User: The target is a BON domain-containing protein from Sinorhizobium.

Target sequence: MSDTSNIFHVFPKKTKKRSEEPDIETAVTQALSSTGALDASYVFVTADGAEVTLAGWVHTRREIATAIDIACSVSGVRAVRNELSLD

Starting minibinder: QSEDSPEEEELIAALEEEVRQAMESSDPKEALDRAVQVFKQVDFEDFSPNSLTRIRGLIGDFVEFLKERGLSRRAIAFERALLKRIERYLNQ

Predicted structure:
């Protein structure tokens, strides 16, 4: 049995107030995961207002640049702070 | 100080068990992969300060486990990412 699959039913995401506006943190996370241009498995996204911090690690310098580009392109993001490490 | 809700306690207990099982692993890289998947799904806004303090301690224990097994760079990155989020809510 995959432990990862079963864990997600125990940790339900908090449902935002039924606002039509997507959470910036969620939007950046989804953009990074959907790109295919980097492995975002180890990237943690934290938003404080319109400022997004990318933390964790990626495999290459190009992936850092890609992650920053993607985060900057997300609606509502005014600043991106890079705290990513190279693995 | 009131106790956590039954739902919140269940979530904390599940986190503690998952980390405990990860720390029993003979493969610390796999243990870290499991922990990352778990903690990426956690929304720290949902937890009381008491629960956040417990989670912070749990993260610290796991970070030391990783450092002892040669994964110090990843352990530091993991800790920094999660503590930034937790500390936003601890001082409310």
């Amino acid at each position: 049995m995959s432990d990862t699959s079963n864990i997600f039913h125990v940790f339900p995401k908090k449902t935002k107030k039924r606002s039509e506006e997507p959470d910036i943190e969620t939007a950046v996370t989804q953009a990074l995961s959907s790109t295919g241009a980097l492995d975002a498995s180890y990237v943690f996204v934290t938003a404080d207002g319109a400022e997004v911090t990318l933390a964790g690690w990626v495999h290459t310098r190009r992936e850092i640049a890609t992650a920053i580009d993607i985060a900057c392109s997300v609606s509502g993001v005014r600043a991106v702070r890079n705290e990513l490490s190279l693995d | 100080q009131s106790e956590d809700s039954p739902e919140e306690e269940e979530l904390i207990a599940a986190l503690e068990e998952e980390v405990r099982q990860a720390m029993e692993s003979s493969d610390p890289k796999e243990a870290l992969d499991r922990a990352v998947q778990v903690f990426k799904q956690v929304d720290f806004e949902d937890f009381s300060p008491n629960s956040l303090t417990r989670i912070r301690g749990l993260i610290g224990d796991f970070v030391e486990f990783l450092k002892e097994r040669g994964l110090s760079r990843r352990a530091i990155a993991f800790e920094r990412a999660l503590l930034k989020r937790i500390e936003r809510y601890l001082n409310q």

Every structure here is modeled, and every effect on binding is a prediction rather than a measurement.

Is the L15K variant predicted to improve on the starting design?

Model: No, it is a predicted step backward. Leu15, in the binder's first helix, rests against the target's Phe11. With lysine the complex cannot be modeled reliably, but a charged side chain is probably a poor partner for that aromatic ring.

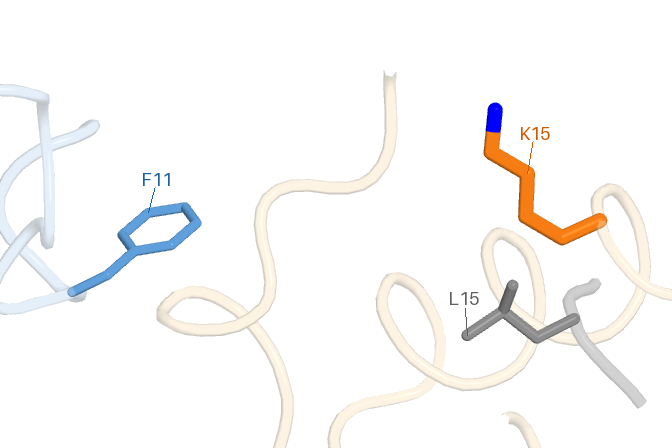
L15K beside the target's Phe11, with the old side chain gray, the new one orange and target residues blue. Throughout, dashed lines are the polar contacts of just the one model drawn; the text goes by what most predictions agree on, which may be fewer bonds.

User: How does binding shift, if at all, with K84E?

Model: Predicted binding doesn't appreciably shift. Lys84, in the binder's fourth helix, touches the target's Thr46 and Thr53 and forms a salt bridge with its Glu83, but lies near its positive Arg81. Glutamate loses those contacts and puts a negative charge near Glu83. The lysine's attraction and repulsion may have largely canceled, so the original stays.

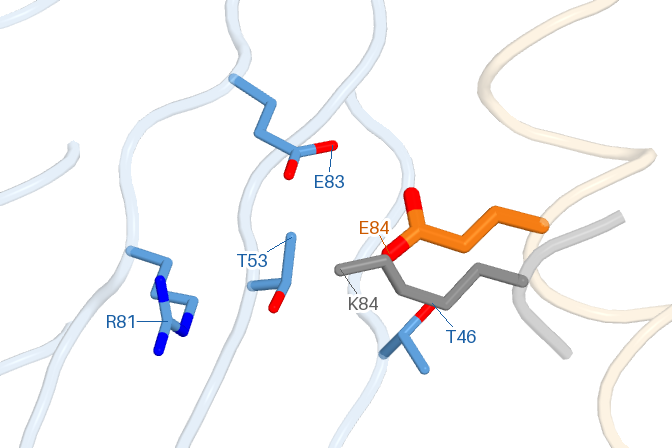
K84E with the target's Thr46, Thr53, Arg81 and Glu83.

User: After E45K, does the binder hold the target more or less avidly?

Model: Apparently neither; predicted binding is about unchanged. The binder's loop residue Glu45 only grazes the target's Lys14 and Lys16, and lysine finds no lasting partner. Contacts elsewhere with the target's Ile7, Phe8 and Val10 also lapse at little apparent cost.

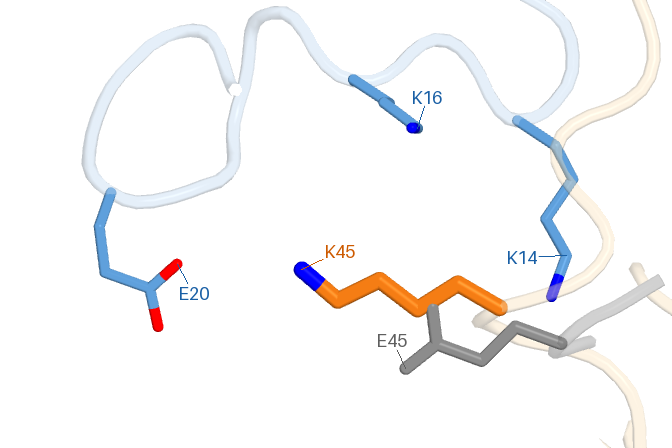
E45K with the target's Lys14, Lys16 and Glu20.

User: How do V36L and R85Y together alter recognition of the target?

Model: Predicted recognition worsens sharply. Val36, in the binder's second helix, nestles against the target's Tyr42 and Phe44. The binder's Arg85 forms a salt bridge with the target's Glu25 and touches its Thr46. Leucine might crowd the rings, and tyrosine removes the charge, but no dependable pose emerges and the two effects cannot be separated.

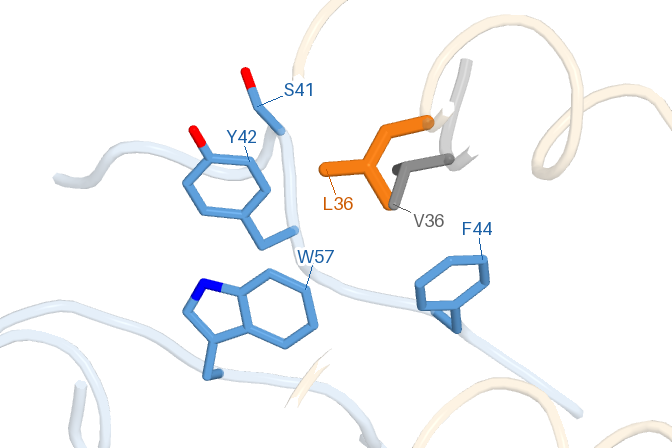
V36L with the target's Ser41, Tyr42, Phe44 and Trp57.

User: Would A81I disrupt binding?

Model: Yes, binding is predicted to suffer. The binder's Ala81, in the fourth helix, lies against the target's Phe44. The isoleucine variant's placement is uncertain, though there may simply be too little room for a large, branched side chain.

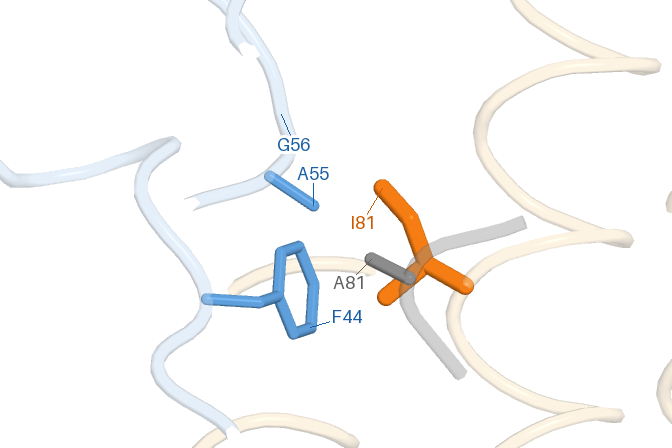
A81I with the target's Phe44, Ala55 and Gly56.

User: Is the A81V variant a better binder than the running best?

Model: No, it is predicted to be a poorer one. Valine keeps the contact with the target's Phe44 and reaches its Ala55, but the binder's Val38 loses the target's Ile7, and its Lys84 loses the target's Thr53. Together with the isoleucine result, this suggests a snug site where even modest extra bulk disturbs the fit.

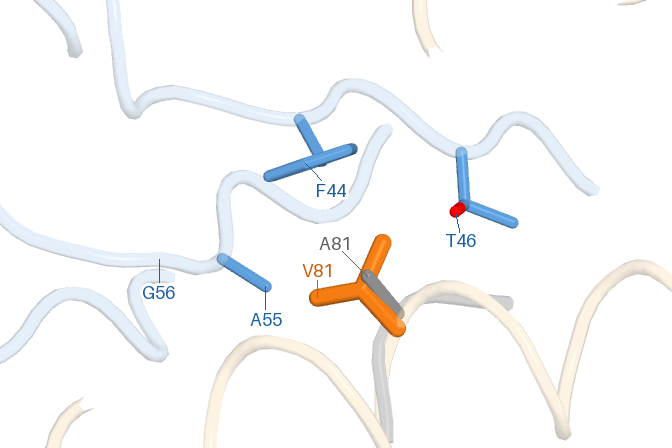
A81V with the target's Phe44, Thr46, Ala55 and Gly56.

User: Is the variant with R80Q and R88Y an improvement on the running best?

Model: No, the two are predicted to be roughly equal. In the binder's fourth helix, Arg80 just brushes the target's Glu83, and glutamine makes no persistent contact. The binder's Arg88 hydrogen-bonds to the backbone of the target's Ala47, whereas tyrosine leans on its Asp48. This may be an even trade, and the starting design remains the running best.

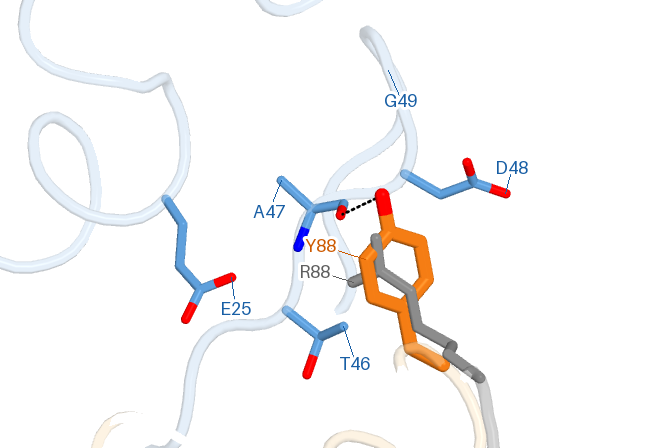
R88Y with the target's Glu25, Thr46, Ala47, Asp48 and Gly49.

User: How does binding shift with R74E and A81P?

Model: It shifts steeply downward in the prediction, with no trustworthy pose. Arg74, in the binder's fourth helix, lies on the target's Trp57 and pairs with its Asp87, which glutamate would be expected to repel. Proline in place of the binder's Ala81 could distort the helix over the target's Phe44. Either or both might be responsible.

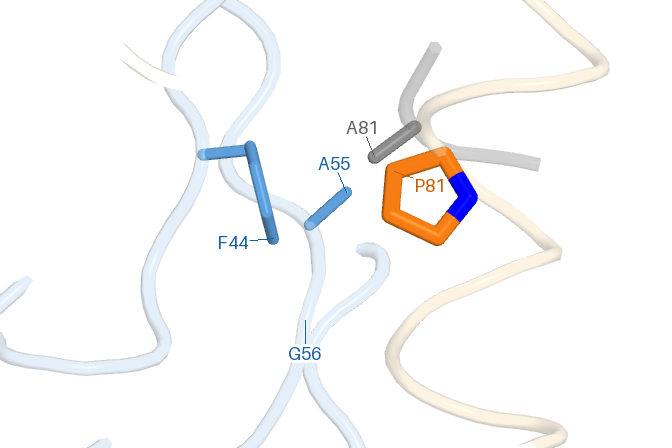
A81P with the target's Phe44, Ala55 and Gly56.

User: After V36I and R74H, is binding more or less avid?

Model: Much less avid, the prediction suggests, and the binder's position is unresolved. Isoleucine adds bulk where valine meets the target's Tyr42 and Phe44. Histidine, shorter than arginine and mostly neutral, is unlikely to preserve the salt bridge to the target's Asp87. Neither can be blamed alone.

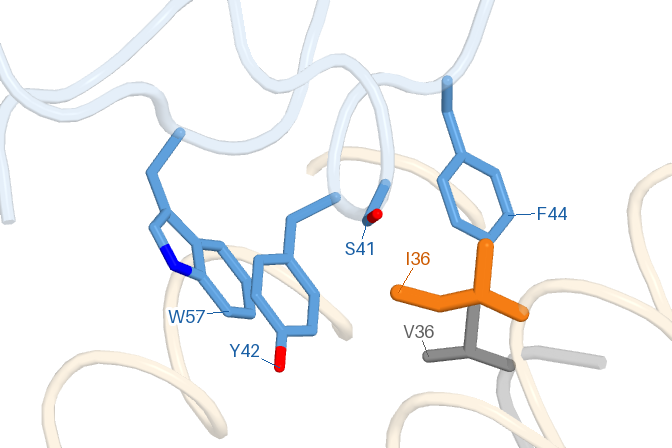
V36I with the target's Ser41, Tyr42, Phe44 and Trp57.

User: How does A77L alter recognition?

Model: Predicted recognition improves, and this variant becomes the running best. Ala77, in the binder's fourth helix, touches the target's Gly56 and Trp57. Leucine spans Trp57 and Asp87, plausibly covering surface that alanine leaves open. The binder's Arg73 also gains a salt bridge to the target's Asp87, and its Arg80 a hydrogen bond to the target's Ser85.

There are trade-offs: the binder's Lys40, Lys84 and Arg88 lose contacts with the target's Val43, Thr53 and Ala47, respectively, and the binder's Asp43 now sits near the target's similarly negative Glu25.

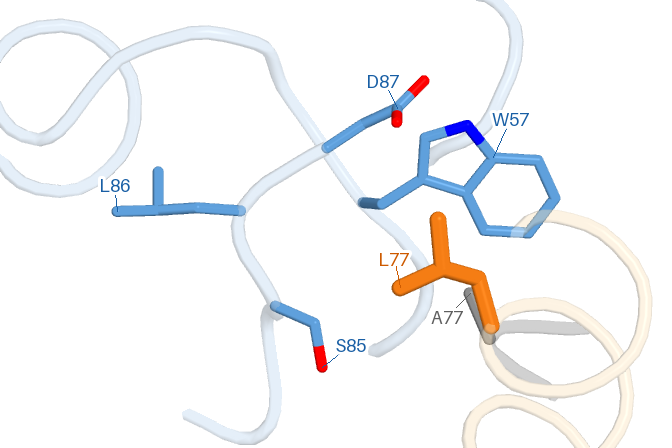
A77L with the target's Trp57, Ser85, Leu86 and Asp87, the old binder overlaid on the new pose.

User: Would R74W with L77I disrupt binding?

Model: Yes, severe disruption is predicted, and no reliable arrangement is found. Tryptophan cannot replace the salt bridge from the binder's Arg74 to the target's Asp87. Isoleucine branches closer to the backbone than leucine and may fit less well against the target's Trp57 and Asp87. Their separate contributions are unknown.

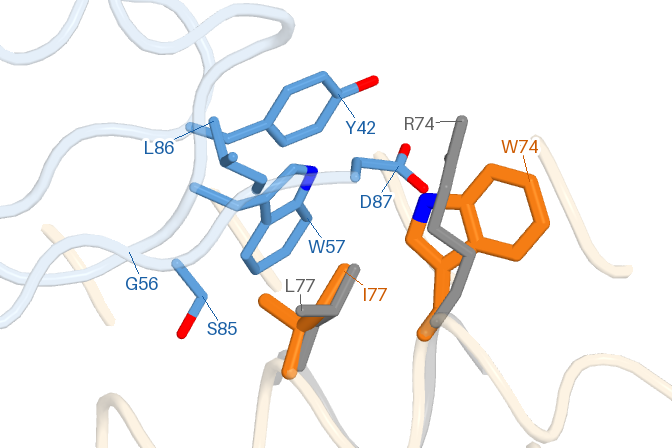
L77I and R74W overlaid on the earlier design's pose, with the target's Tyr42, Gly56, Trp57, Ser85, Leu86 and Asp87.

User: Is the E18F variant a better binder than the running best?

Model: No, they are predicted to be on par. Glu18, in the binder's first helix, touches the target's Ile7 and Phe8, while phenylalanine touches only Ile7. The ring seems to add little useful packing, so glutamate stays.

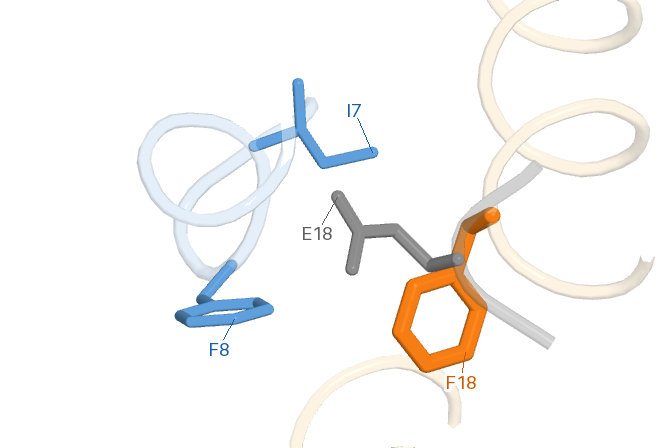
E18F with the target's Ile7 and Phe8.

User: Does the variant with K40Q and D43R improve on the running best?

Model: Yes, it is a predicted improvement, and both replacements carry forward alongside A77L. Lys40, in the binder's second helix, hydrogen-bonds to the backbone of the target's Ala40 and Ser41. Glutamine, whose amide can both donate and accept, bonds to the backbone of Ser41 and Val43 instead, still lying against the target's Phe44.

The binder's loop residue Asp43 pairs with the target's Lys14 but sits near its Glu25. Arginine gives up that pairing, removes the like-charge encounter and forms a salt bridge with the target's Asp23. Both changes look chemically suitable, but the credit belongs to the pair.

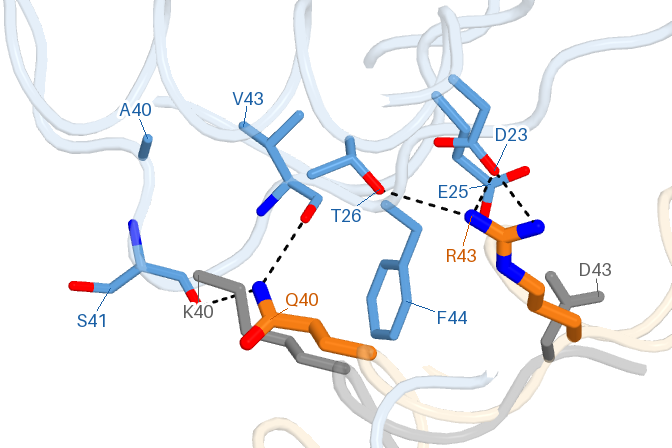
K40Q and D43R with the target's Asp23, Glu25, Thr26, Ala40, Ser41, Val43 and Phe44.

User: How does binding shift with F78I and R80N?

Model: Predicted binding shifts downward. Isoleucine, like the binder's Phe78, touches the target's Trp57, but asparagine loses the hydrogen bond that the binder's Arg80 makes to the target's Ser85. The binder also moves, its Leu32 picking up the target's Tyr42 and its Gln40 the target's Ala40 backbone. These gains apparently fail to offset the missing ring, the lost bond, or both.

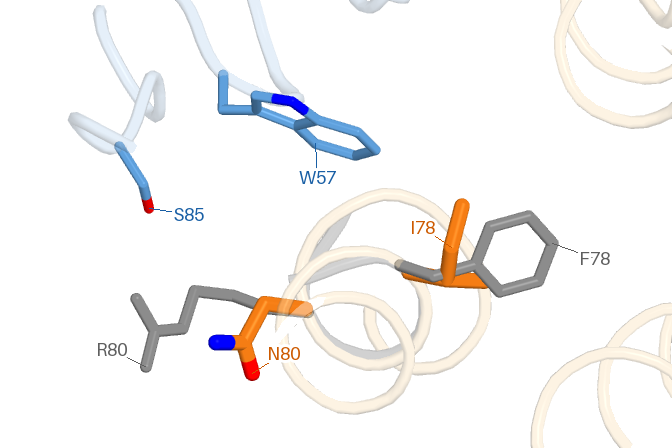
F78I and R80N with the target's Trp57 and Ser85.

User: After E45A, is binding more or less avid?

Model: Neither, it seems; the prediction hardly moves. The binder's Glu45 now lies near the target's Glu25, and alanine removes that like charge without making a stable contact. As with lysine earlier, this loop position appears to matter little. Glutamate is retained.

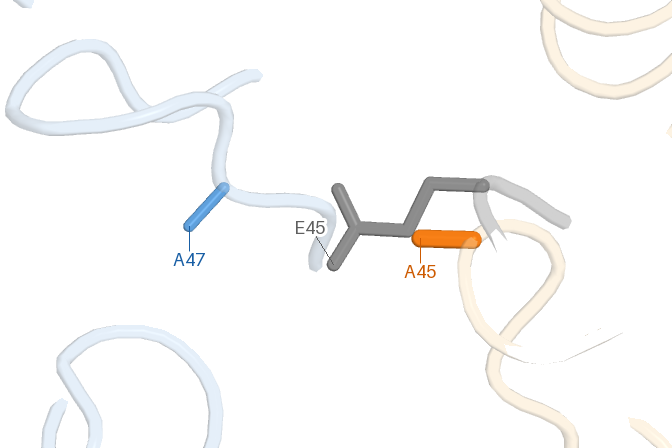
E45A with the target's Ala47.

User: How does F39L alter recognition?

Model: Predicted recognition worsens. Phe39, in the binder's second helix, only skims the target's Phe44, as does leucine. The binder's Leu11 even gains the target's Pro12, and its Gln40 the target's Ala40 backbone. The contacts don't explain the decline; perhaps the ring supports the binder's own fold.

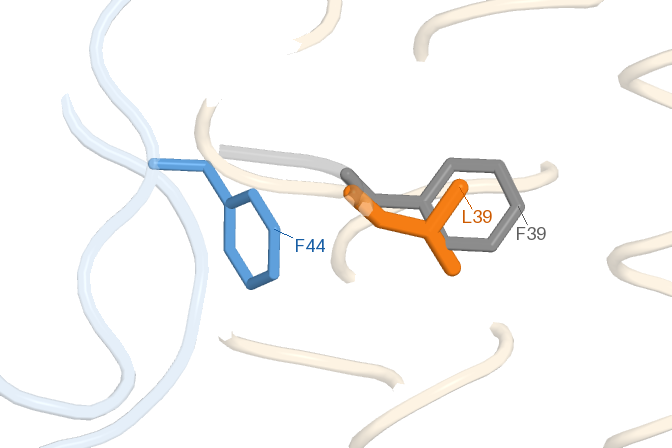
F39L with the target's Phe44.

User: Would R74Y with A81E disrupt binding?

Model: Yes, a large loss is predicted, without a credible pose. Tyrosine lacks the charge with which the binder's Arg74 engages the target's Asp87, and glutamate brings bulk and charge to where the binder's Ala81 meets the target's Phe44. Either could account for it.

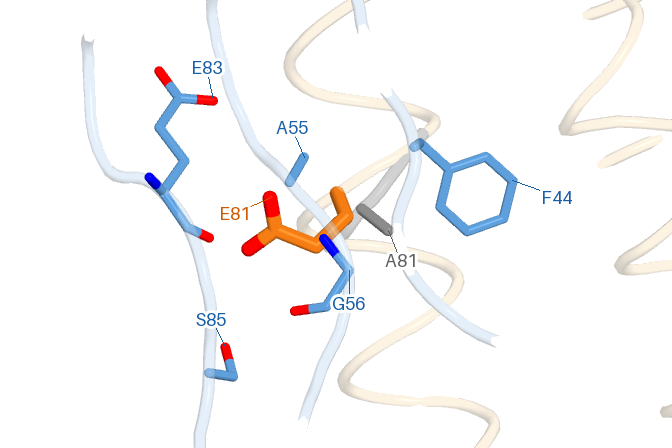
A81E overlaid on the earlier design's pose, with the target's Phe44, Ala55, Gly56, Glu83 and Ser85.

User: Which design is best overall?

Model: The one carrying A77L, K40Q and D43R. It is predicted to bind far better than the starting design, and its interface is modeled with confidence.

Final sequence: QSEDSPEEEELIAALEEEVRQAMESSDPKEALDRAVQVFQQVRFEDFSPNSLTRIRGLIGDFVEFLKERGLSRRAILFERALLKRIERYLNQ

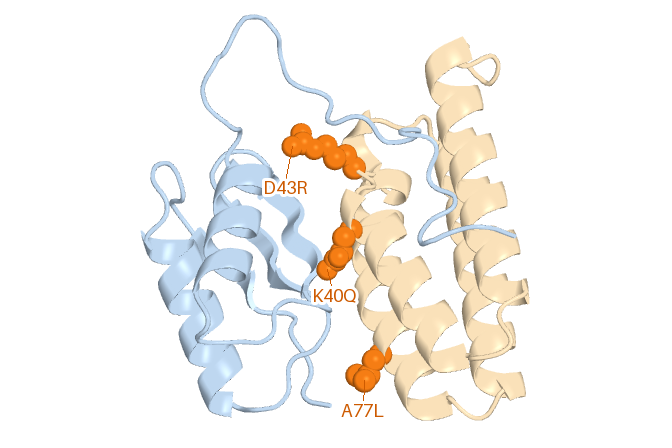
The final complex, with the target pale blue, the binder pale orange and side chains that differ from the start as orange spheres.

User: What does this target want from a binder?

Model: The predictions favor nonpolar cover for the target's Tyr42, Phe44 and Trp57, supplied by the binder's Leu32, Val36, Leu77, Phe78, Ala81 and Leu82. Size matters: leucine beats alanine at binder position 77, while alanine beats valine and isoleucine at 81.

Around that patch, they favor the binder's Gln40 bonding to the target's backbone together with Arg43 facing the target's Asp23. They also favor keeping the binder's Arg74 opposite the target's Asp87. Every variant lacking that arginine fares far worse, although each carries a second replacement.

They argue against lysine at binder position 15, leucine at 39 and added bulk at 81. The replacements tried at binder positions 18, 45, 84 and 88 make little predicted difference.